The target is an inward rectifier potassium channel C-terminal domain-containing protein from Pancrustacea.

Target sequence: MSRPKKRALTLLFSRNAVVCLRDGVLCLMFRVGDMRKSHIINASVLAQIIRMKVTQEGELIQYYQQDPPVGAENGDNSIFFVWPITIVPIVNSASPLYNLSAADILKEKFEIVIILERTVESTSMTTQARSSYIPTDILWGHRFQNMVSFRKDTAAHNIDYSLFDSTYEVDTPLCSARELDEFKRAKEETGETGNAKLSQRTPRNLLAFSEKVHQYIRVM

Starting minibinder sequence: NYLKRIERERRRLYFLIQLYRFLRRFRRIIDDSDDDDDDDYDEDEFNKLEDDFEKFVEELEKFLKSQ

A model of the two together, with the target as the first chain:
């Protein structure tokens, strides 16, 4: 099956997608830009994940499509940019990637299709650019290199397009987003359990148990 | 080896989740004792918690030694 090109019309999509933490949550990220540097882009973005599925009834669906959210929290998938930006879909329970660890990604067969749609100003025609990422295009534990800087000597922003595809490694959990959420819930649900209402009247065996569990947590 | 590192980190996370779950069970025993007339706690539930924890520690110690 033919994969979409990373360049459609004037639009650019990063060669790789990356997985890393943003504000404590795992995100699948990719970069979009425009060959016509410094142009204003107003577009909408959609994602589709295509994979094989076998149903509970044994039916094989060769090209099973799921549409993970990639837009703003209010359901608006419009994006506005004048220089390359990173699109940051969160890997949450609504994502088909939620249950996949770094190792699972390497074993899975799927294709993430990105669809960017815009109206060309001069013609009022709607154009669509497509790109895709397969598991070998996804770099777990990477972050895109910053390519925008402000120069005081020119009082203007400088954009280094040579960094468009550049990434660097960052310390990222290798577990799935589901496993990370389970850890966070377990930690939050215990909260300050070691600080629970323990007192002089608390039997010594209960105090010893609490301390023993906390010692193992600290060794971890 | 990347895959071995991934598996080790996943096992570490599993053990941490279980440790916090043991603390949650402990807190429930403590919180439930607030209703008792004589400050007693459910000794049978705590003994079961300790027994389950001892079995768990056997596996955790094997993991810690394998590092």
């Amino acid at each position: 099956m033919s994969r979409p090109k990373k360049r459609a019309l004037t639009l650019l999509f990063s060669r790789n997608a990356v997985v890393c933490l943003r504000d404590g949550v795992l995100c699948l990220m990719f970069r979009v830009g425009d060959m016509r540097k410094s142009h204003i882009i107003n577009a909408s973005v959609l994602a589709q994940i295509i994979r094989m599925k076998v149903t509970q009834e044994g039916e094989l669906i060769q090209y099973y499509q799921q549409d993970p959210p990639v837009g703003a929290e209010n359901g608006d998938n419009s994006i506005f940019f004048v220089w390359p930006i990173t699109i940051v879909p969160i890997v949450n329970s609504a994502s088909p990637l939620y249950n996949l660890s770094a190792a699972d990604i390497l074993k899975e067969k799927f294709e993430i299709v990105i669809i960017l749609e815009r109206t060309v100003e001069s013609t009022s025609m709607t154009t669509q650019a497509r790109s895709s990422y397969i598991p070998t295009d996804i770099l777990w534990g990477h972050r895109f290199q910053n390519m925008v800087s402000f120069r005081k000597d020119t009082a203007a922003h400088n954009i280094d397009y040579s960094l468009f595809d550049s990434t660097y490694e960052v310390d990222t959990p290798l577990c799935s987003a589901r496993e990370l959420d389970e850890f966070k819930r377990a930690k939050e649900e215990t909260g300050e359990t070691g600080n629970a209402k323990l007192s002089q009247r608390t039997p010594r065996n209960l105090l010893a148990f609490s301390e023993k569990v906390h010692q193992y947590i600290r060794v971890m | 080896n990347y895959l071995k590192r991934i598996e080790r980190e996943r096992r570490r996370l599993y053990f941490l989740i279980q440790l916090y779950r043991f603390l949650r069970r402990f807190r429930r025993i403590i919180d439930d004792s607030d209703d008792d007339d004589d400050d007693d706690y459910d000794e049978d539930e705590f003994n079961k918690l300790e027994d389950d924890f001892e079995k768990f520690v056997e596996e955790l110690e094997k993991f810690l030694k394998s590092q």

Every structure and binding outcome described here was predicted by computation rather than measured.

## Round 1: Arg5Ile and Leu16Gln

Arg5Ile and Leu16Gln, both in the binder's first helix, were together predicted to be neutral, so the starting design remained the template. Ile5 lost the arginine's contact with target Leu174. Gln16 lay against target Phe183 and Met220 just as leucine had, suggesting that this hydrophobic spot can accommodate a neutral polar side chain of similar size.

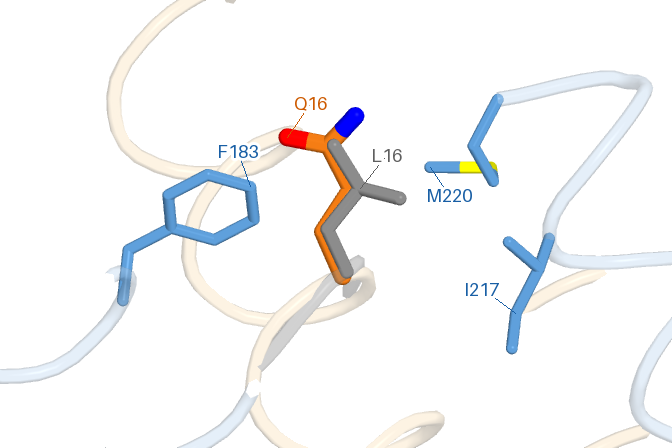
Leu16Gln beside target Phe183, Ile217 and Met220, with the old side chain in gray, the new one in orange and target residues in blue. Throughout, dashed lines are the polar contacts of just the one model drawn; the text goes by what most predictions agree on, which may be fewer bonds.

## Round 2: Arg27Thr and Ile30Phe

Introducing Arg27Thr and Ile30Phe near the end of the first helix left predicted binding about the same. The shorter Thr27 no longer reached target Thr193, while position 30 traded target Leu206 for Leu198. One hydrophobic contact may simply have replaced another, and the template was kept.

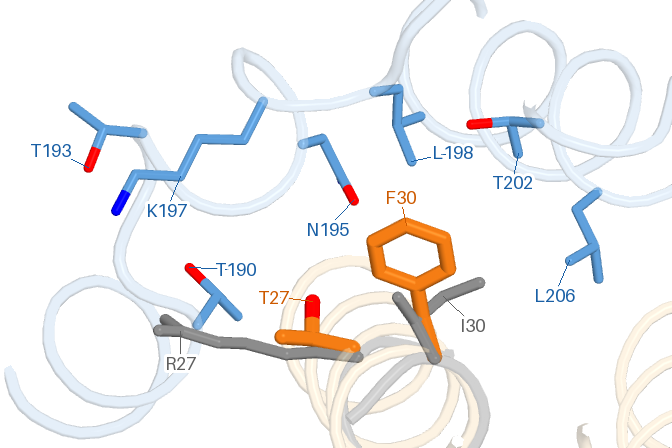
Ile30Phe and Arg27Thr near target Thr193, Lys197, Leu198 and Leu206.

## Round 3: Glu9Val and Leu16Phe

With Glu9Val and Leu16Phe in the first helix, predicted binding was weaker, and the pair was dropped. Val9 still touched target Leu174, and Phe16 kept target Phe183 and Met220 while adding Ile217. These contacts do not explain the decline, but they show that an added contact need not mean a better design.

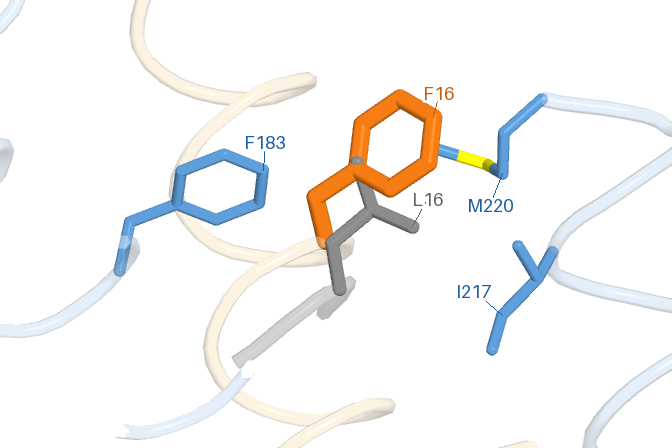
Leu16Phe among target Phe183, Ile217 and Met220.

## Round 4: Arg10Leu and Tyr20Asp

The first-helix pair Arg10Leu and Tyr20Asp was predicted to be deleterious and was set aside. Leu10 retained target Cys175 but lost Ser101 and the salt bridge to Glu179.

Binder Tyr20 had spread across target Phe183, Ala186, Lys187, Thr190 and Ile217. Aspartate kept Ala186 and hydrogen-bonded to Thr190, but brought a negative charge close to target Glu189. Binder Arg24 also ended up near a like charge, target Arg185. Lost packing, the missing salt bridge and repulsion could all have contributed.

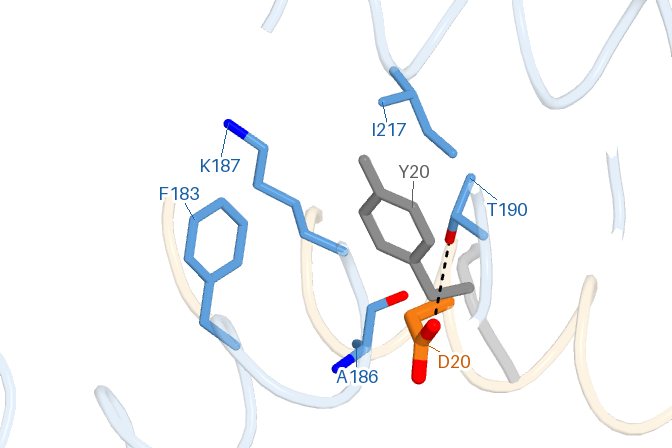
Tyr20Asp facing target Phe183, Ala186, Lys187, Thr190 and Ile217.

## Round 5: Tyr2Phe and Leu19Met

Tyr2Phe and Leu19Met were expected to have little effect on affinity, and neither was adopted. At the binder's N-terminus, the ring at position 2 moved from target Leu106 to Leu174. Midway along the helix, Met19 kept target Tyr216 and Ile217 and exchanged Val213 for Met220. Both conservative replacements found hydrophobic partners, which may be why little changed.

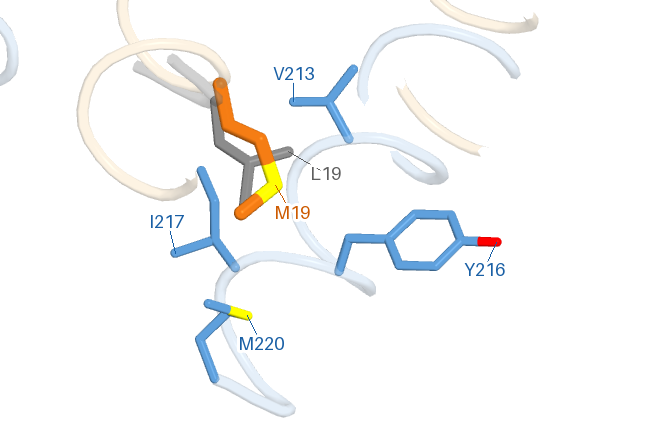
Leu19Met alongside target Val213, Tyr216, Ile217 and Met220.

## Round 6: Glu9Arg and Asp39Trp

Combining Glu9Arg in the first helix with Asp39Trp in the connecting loop made the design about as likely to bind as the template, by the model. Arg9 stayed against target Leu174 and added a salt bridge to Asp171. Trp39 gave up aspartate's salt bridge to target Arg201 and instead rested against Lys197, Thr202, Pro203 and Leu206, while binder Tyr41 lost target Pro203. Gains and losses may have balanced, and the template stood.

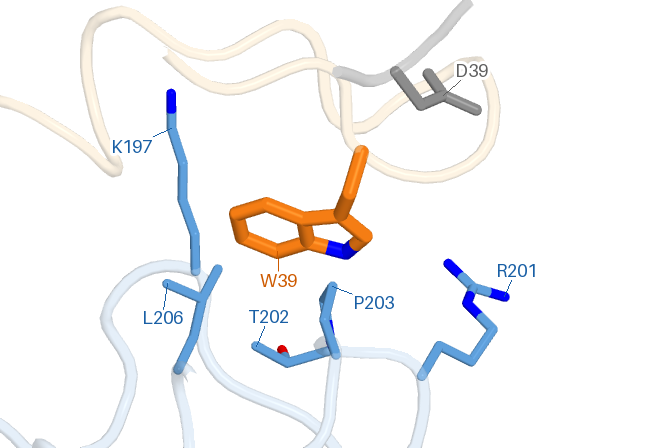
Asp39Trp with target Lys197, Arg201, Thr202, Pro203 and Leu206.

## Round 7: Phe15Tyr and Phe26Leu

The prediction for Phe15Tyr and Phe26Leu, both in the first helix, was neutral, and the pair was not carried forward. Position 15 only grazed target Met220 with either ring. Leu26 lost target Leu198 but preserved Leu206, Phe209 and Ser210, so a smaller hydrophobic side chain seemed sufficient for this patch.

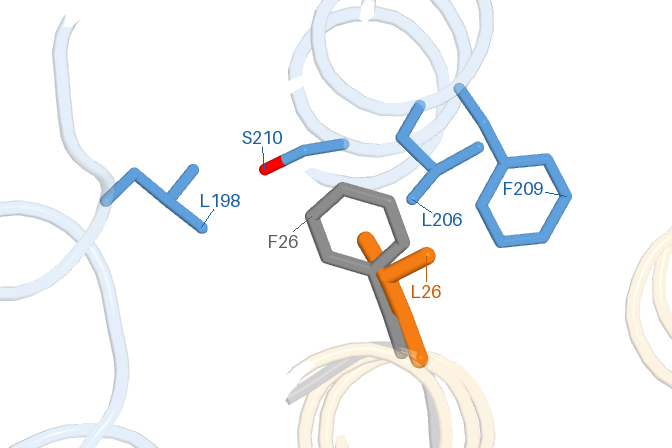
Phe26Leu next to target Leu198, Leu206, Phe209 and Ser210.

## Round 8: Arg27Gln and Glu61Arg

Arg27Gln and Glu61Arg, one in each helix, made no clear difference to predicted binding and were not retained. Gln27 replaced a contact with target Thr193 with a hydrogen bond to the backbone of Ala196. Arg61 hydrogen-bonded to target Tyr216 as glutamate had, though it no longer nestled against it. A tyrosine hydroxyl can both donate and accept hydrogen bonds, which may explain why either charge was tolerated.

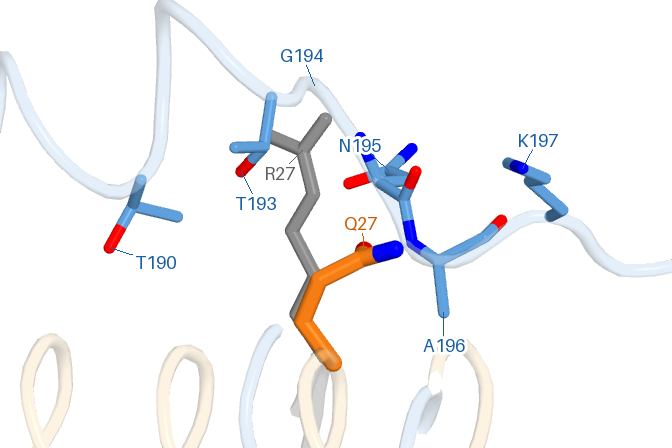
Arg27Gln near target Thr190 and the stretch from Thr193 to Lys197.

## Round 9: Leu16Val and Arg24Phe

After Leu16Val and Arg24Phe in the first helix, expected affinity was essentially unchanged, as was the template. Val16 still reached target Phe183 and Met220. Phe24 remained against target Glu189 but could not form arginine's salt bridge, suggesting that this charge pair was dispensable in this setting.

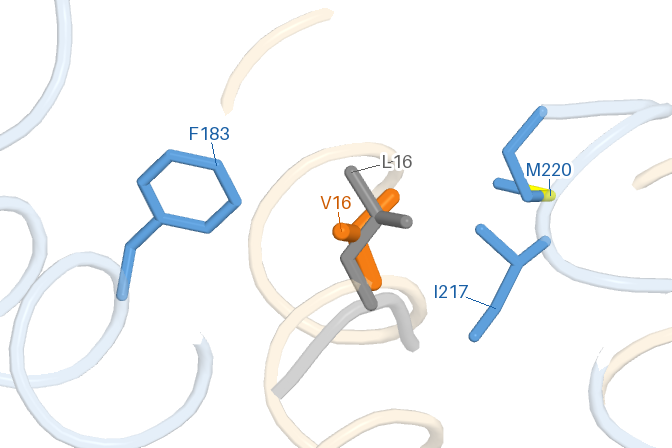
Leu16Val opposite target Phe183, Ile217 and Met220.

## Round 10: Asp39Trp and Glu50Asn

Asp39Trp, this time with Glu50Asn in the second helix, was predicted to be neutral. In place of the salt bridge, Trp39 again covered target Lys197, Thr202, Pro203 and Leu206, and it hydrogen-bonded to the backbone of Arg201. Asn50 only brushed target Phe209, which glutamate had leaned on. The broader loop contact brought no computed advantage in either pairing, so the template stayed.

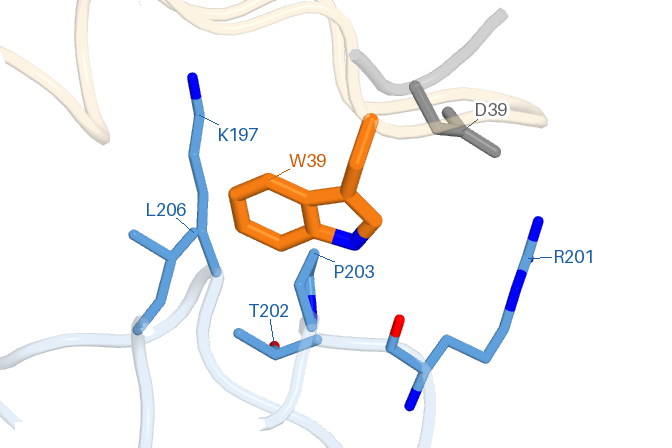
Asp39Trp beside target Lys197, Arg201, Thr202, Pro203 and Leu206.

## Round 11: Ile17Glu and Leu49Ala

Ile17Glu and Leu49Ala were expected to reduce affinity and were discarded. In the template, Ile17 in the first helix touched target Glu182 and Phe183, and Leu49 in the second touched target Phe209. The variant could not be placed reliably, so its contacts are unknown. Glutamate might be repelled by Glu182, and alanine might leave Phe209 poorly covered, but neither effect was tested alone.

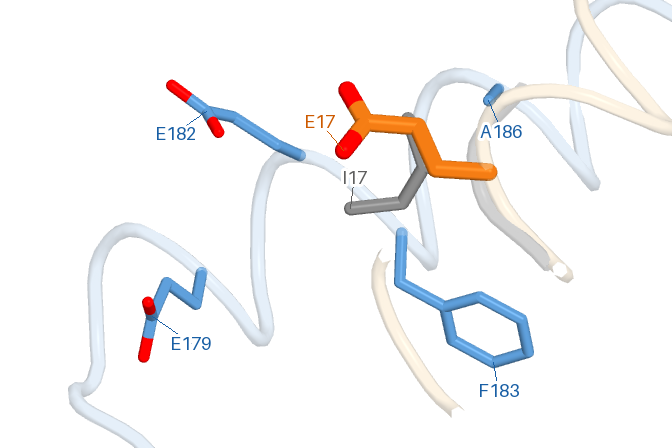
Ile17Glu with target Glu179, Glu182, Phe183 and Ala186.

## Round 12: Leu3Ser and Phe53Leu

A design carrying Leu3Ser and Phe53Leu was, by the model, about as likely to bind as the template and did not replace it. Ser3 let go of target Ala103. In the second helix, Leu53 held target Phe209 and Val213 but lost Lys212 and Tyr216, while binder Phe63 picked up target Met220. As at position 26, leucine appeared to do enough of the ring's job.

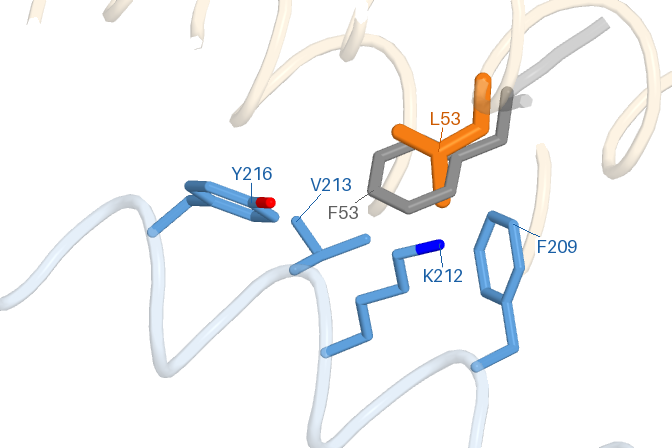
Phe53Leu facing target Phe209, Lys212, Val213 and Tyr216.

## Round 13: Phe46Lys and Glu54Gln

Phe46Lys and Glu54Gln in the second helix made predicted binding far weaker, and both were rejected. Phe46 had sat against target Asn205, Leu206 and Phe209, whereas Glu54 scarcely reached target Lys212. No dependable bound arrangement emerged for the variant. Replacing a ring with a charge on a largely hydrophobic patch is the likelier cause, although the pair does not isolate it.

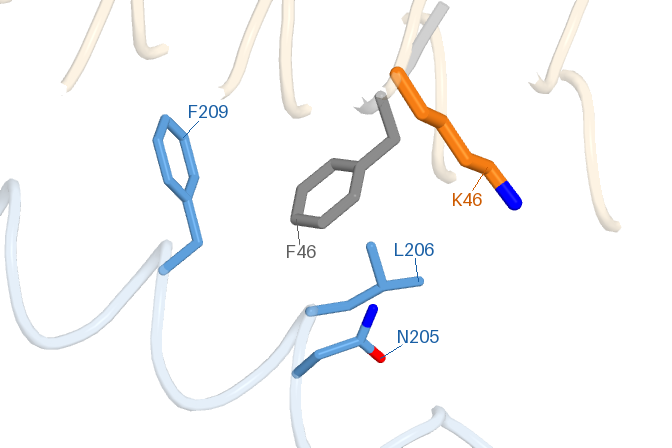
Phe46Lys, with the variant overlaid on the template's pose, near target Asn205, Leu206 and Phe209.

## Round 14: Tyr20Phe and Leu64Phe

With Tyr20Phe and Leu64Phe, predicted binding held steady, and the template was retained. Phe20 reproduced tyrosine's contacts with target Phe183, Ala186, Lys187, Thr190 and Ile217, implying that the ring matters more than the hydroxyl. Near the binder's C-terminus, Phe64 kept target Tyr216 and Val219 and added Met220, with no evident benefit.

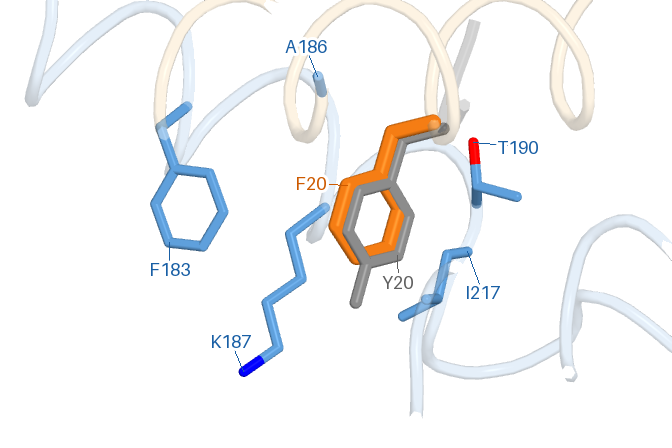
Tyr20Phe among target Phe183, Ala186, Lys187, Thr190 and Ile217.

## Round 15: Leu13Phe and Tyr20Trp

Enlarging two first-helix side chains through Leu13Phe and Tyr20Trp was predicted to be neutral, and neither was kept. Phe13 added target Leu180 to leucine's contacts with Cys175, Glu179 and Phe183. Trp20 covered the same residues as tyrosine, and its backbone hydrogen-bonded to target Thr190. There seemed to be room for extra bulk here, but no reward for it.

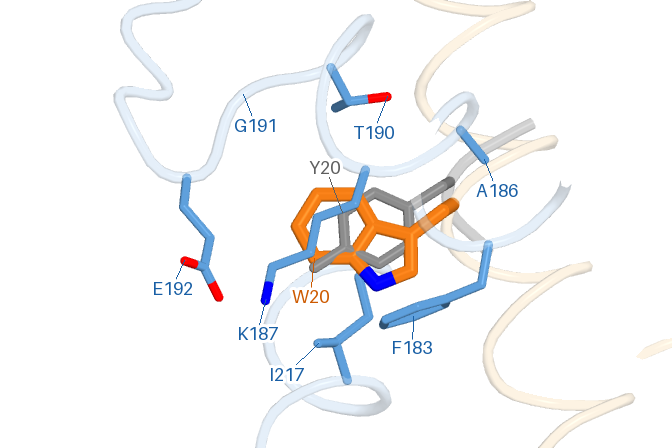
Tyr20Trp alongside target Phe183, Ala186, Lys187, Thr190 and Ile217.

## Round 16: Ile6Val and Leu64Arg

Ile6Val and Leu64Arg, near opposite ends of the binder chain, were expected to enhance affinity greatly, and this design became the template. Val6 kept target Ala103 and Leu174 but lost Ala102. Arg64 only skimmed target Tyr216 and Val219, where leucine had made firmer contact. Elsewhere, binder Asp31 and Asp38 gained contacts with target Lys197 and Arg201, respectively.

These changes do not readily explain so large a gain. Valine may fit its niche more comfortably, or arginine may suit a partly exposed edge, but neither mutation can be credited alone.

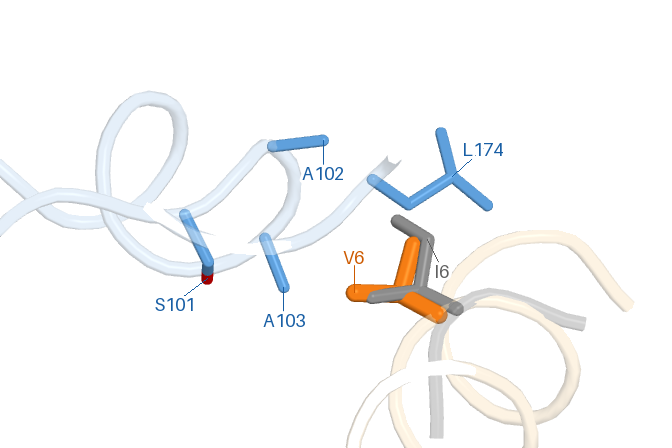
Ile6Val next to target Ser101, Ala102, Ala103 and Leu174.

## Round 17: Arg10Asn and Arg24Met

Adding Arg10Asn and Arg24Met to the new template made it far less likely to bind, by the model, so both were dropped. Asn10 hydrogen-bonded to the backbone of target Cys175 but lost Ser101 and the salt bridge to Glu179. Met24 touched target Ala186 and Glu189, also without the former salt bridge.

Position 24 had lost its charge without predicted harm in round 9, whereas both designs that replaced Arg10 fared worse. That points toward Arg10 as the more important arginine, though it was never mutated alone.

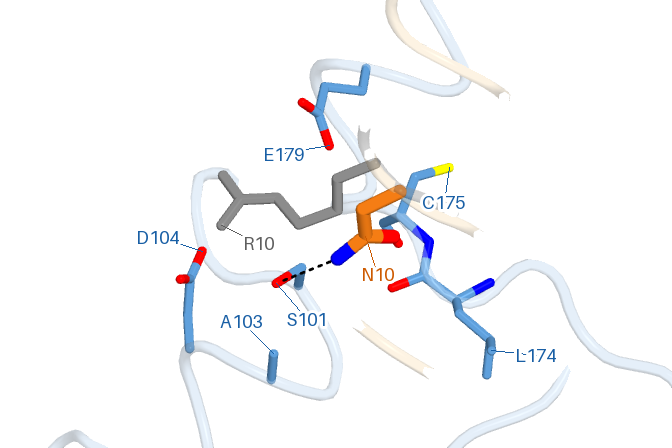
Arg10Asn near target Ser101, Asp104, Cys175 and Glu179.

## Round 18: Leu13Val and Arg24Asn

Leu13Val and Arg24Asn in the first helix were predicted to be beneficial and joined the template. Val13 kept target Cys175 but withdrew from Glu179 and Phe183. Asn24 exchanged the salt bridge for hydrogen bonds to target Glu189 and Thr190 and to the backbone of Ala186 and Thr190. Binder Arg27 also gained a hydrogen bond to the backbone of target Glu189.

A short amide that both donates and accepts hydrogen bonds plausibly suits this end of the target helix, although the valine's share of the gain is unknown.

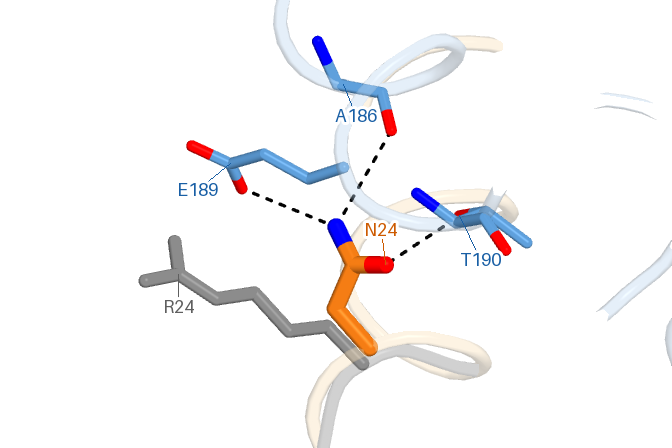
Arg24Asn beside target Ala186, Glu189 and Thr190.

## What this target wants from a binder

The best design overall carried Ile6Val, Leu13Val, Arg24Asn and Leu64Arg. Its predicted binding was far stronger than that of the starting design, and its interface was modelled with confidence.

Final sequence: NYLKRVERERRRVYFLIQLYRFLNRFRRIIDDSDDDDDDDYDEDEFNKLEDDFEKFVEELEKFRKSQ

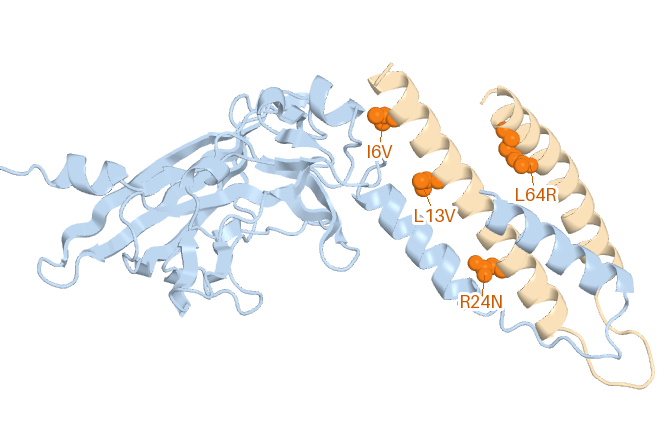
The whole final complex, with the target in pale blue, the binder in pale orange and side chains that differ from the start as orange spheres.

The predictions favor a hydrophobic face, built from both binder helices, against the target helix bearing Leu206, Phe209, Val213, Tyr216 and Ile217. Binder Leu19, Leu23, Phe26, Phe46, Leu49, Phe53, Val57 and Leu60 supplied much of it, and leucine was tolerated at 26 and 53. Around target Phe183, they favor a hydrophobic residue at binder position 17, a modest uncharged one at 16 and an aromatic ring at 20, where tyrosine, phenylalanine and tryptophan all served.

The favored polar anchors are binder Arg10, which in the final model formed salt bridges to target Asp104 and Glu179, and Asn24, hydrogen-bonded around target Glu189 and Thr190. The support for Asn24 comes paired with Val13, just as that for Val6 comes paired with Arg64.

Judging from paired mutations, the predictions argue against removing Arg10, placing an acid at 17 or 20, and putting lysine at 46, and they call for caution with Leu49Ala and with Glu9Val plus Leu16Phe. Extra bulk at binder positions 13, 30, 39 and 64 brought no predicted gain, so matching the local chemistry appears to matter more than touching more of the target.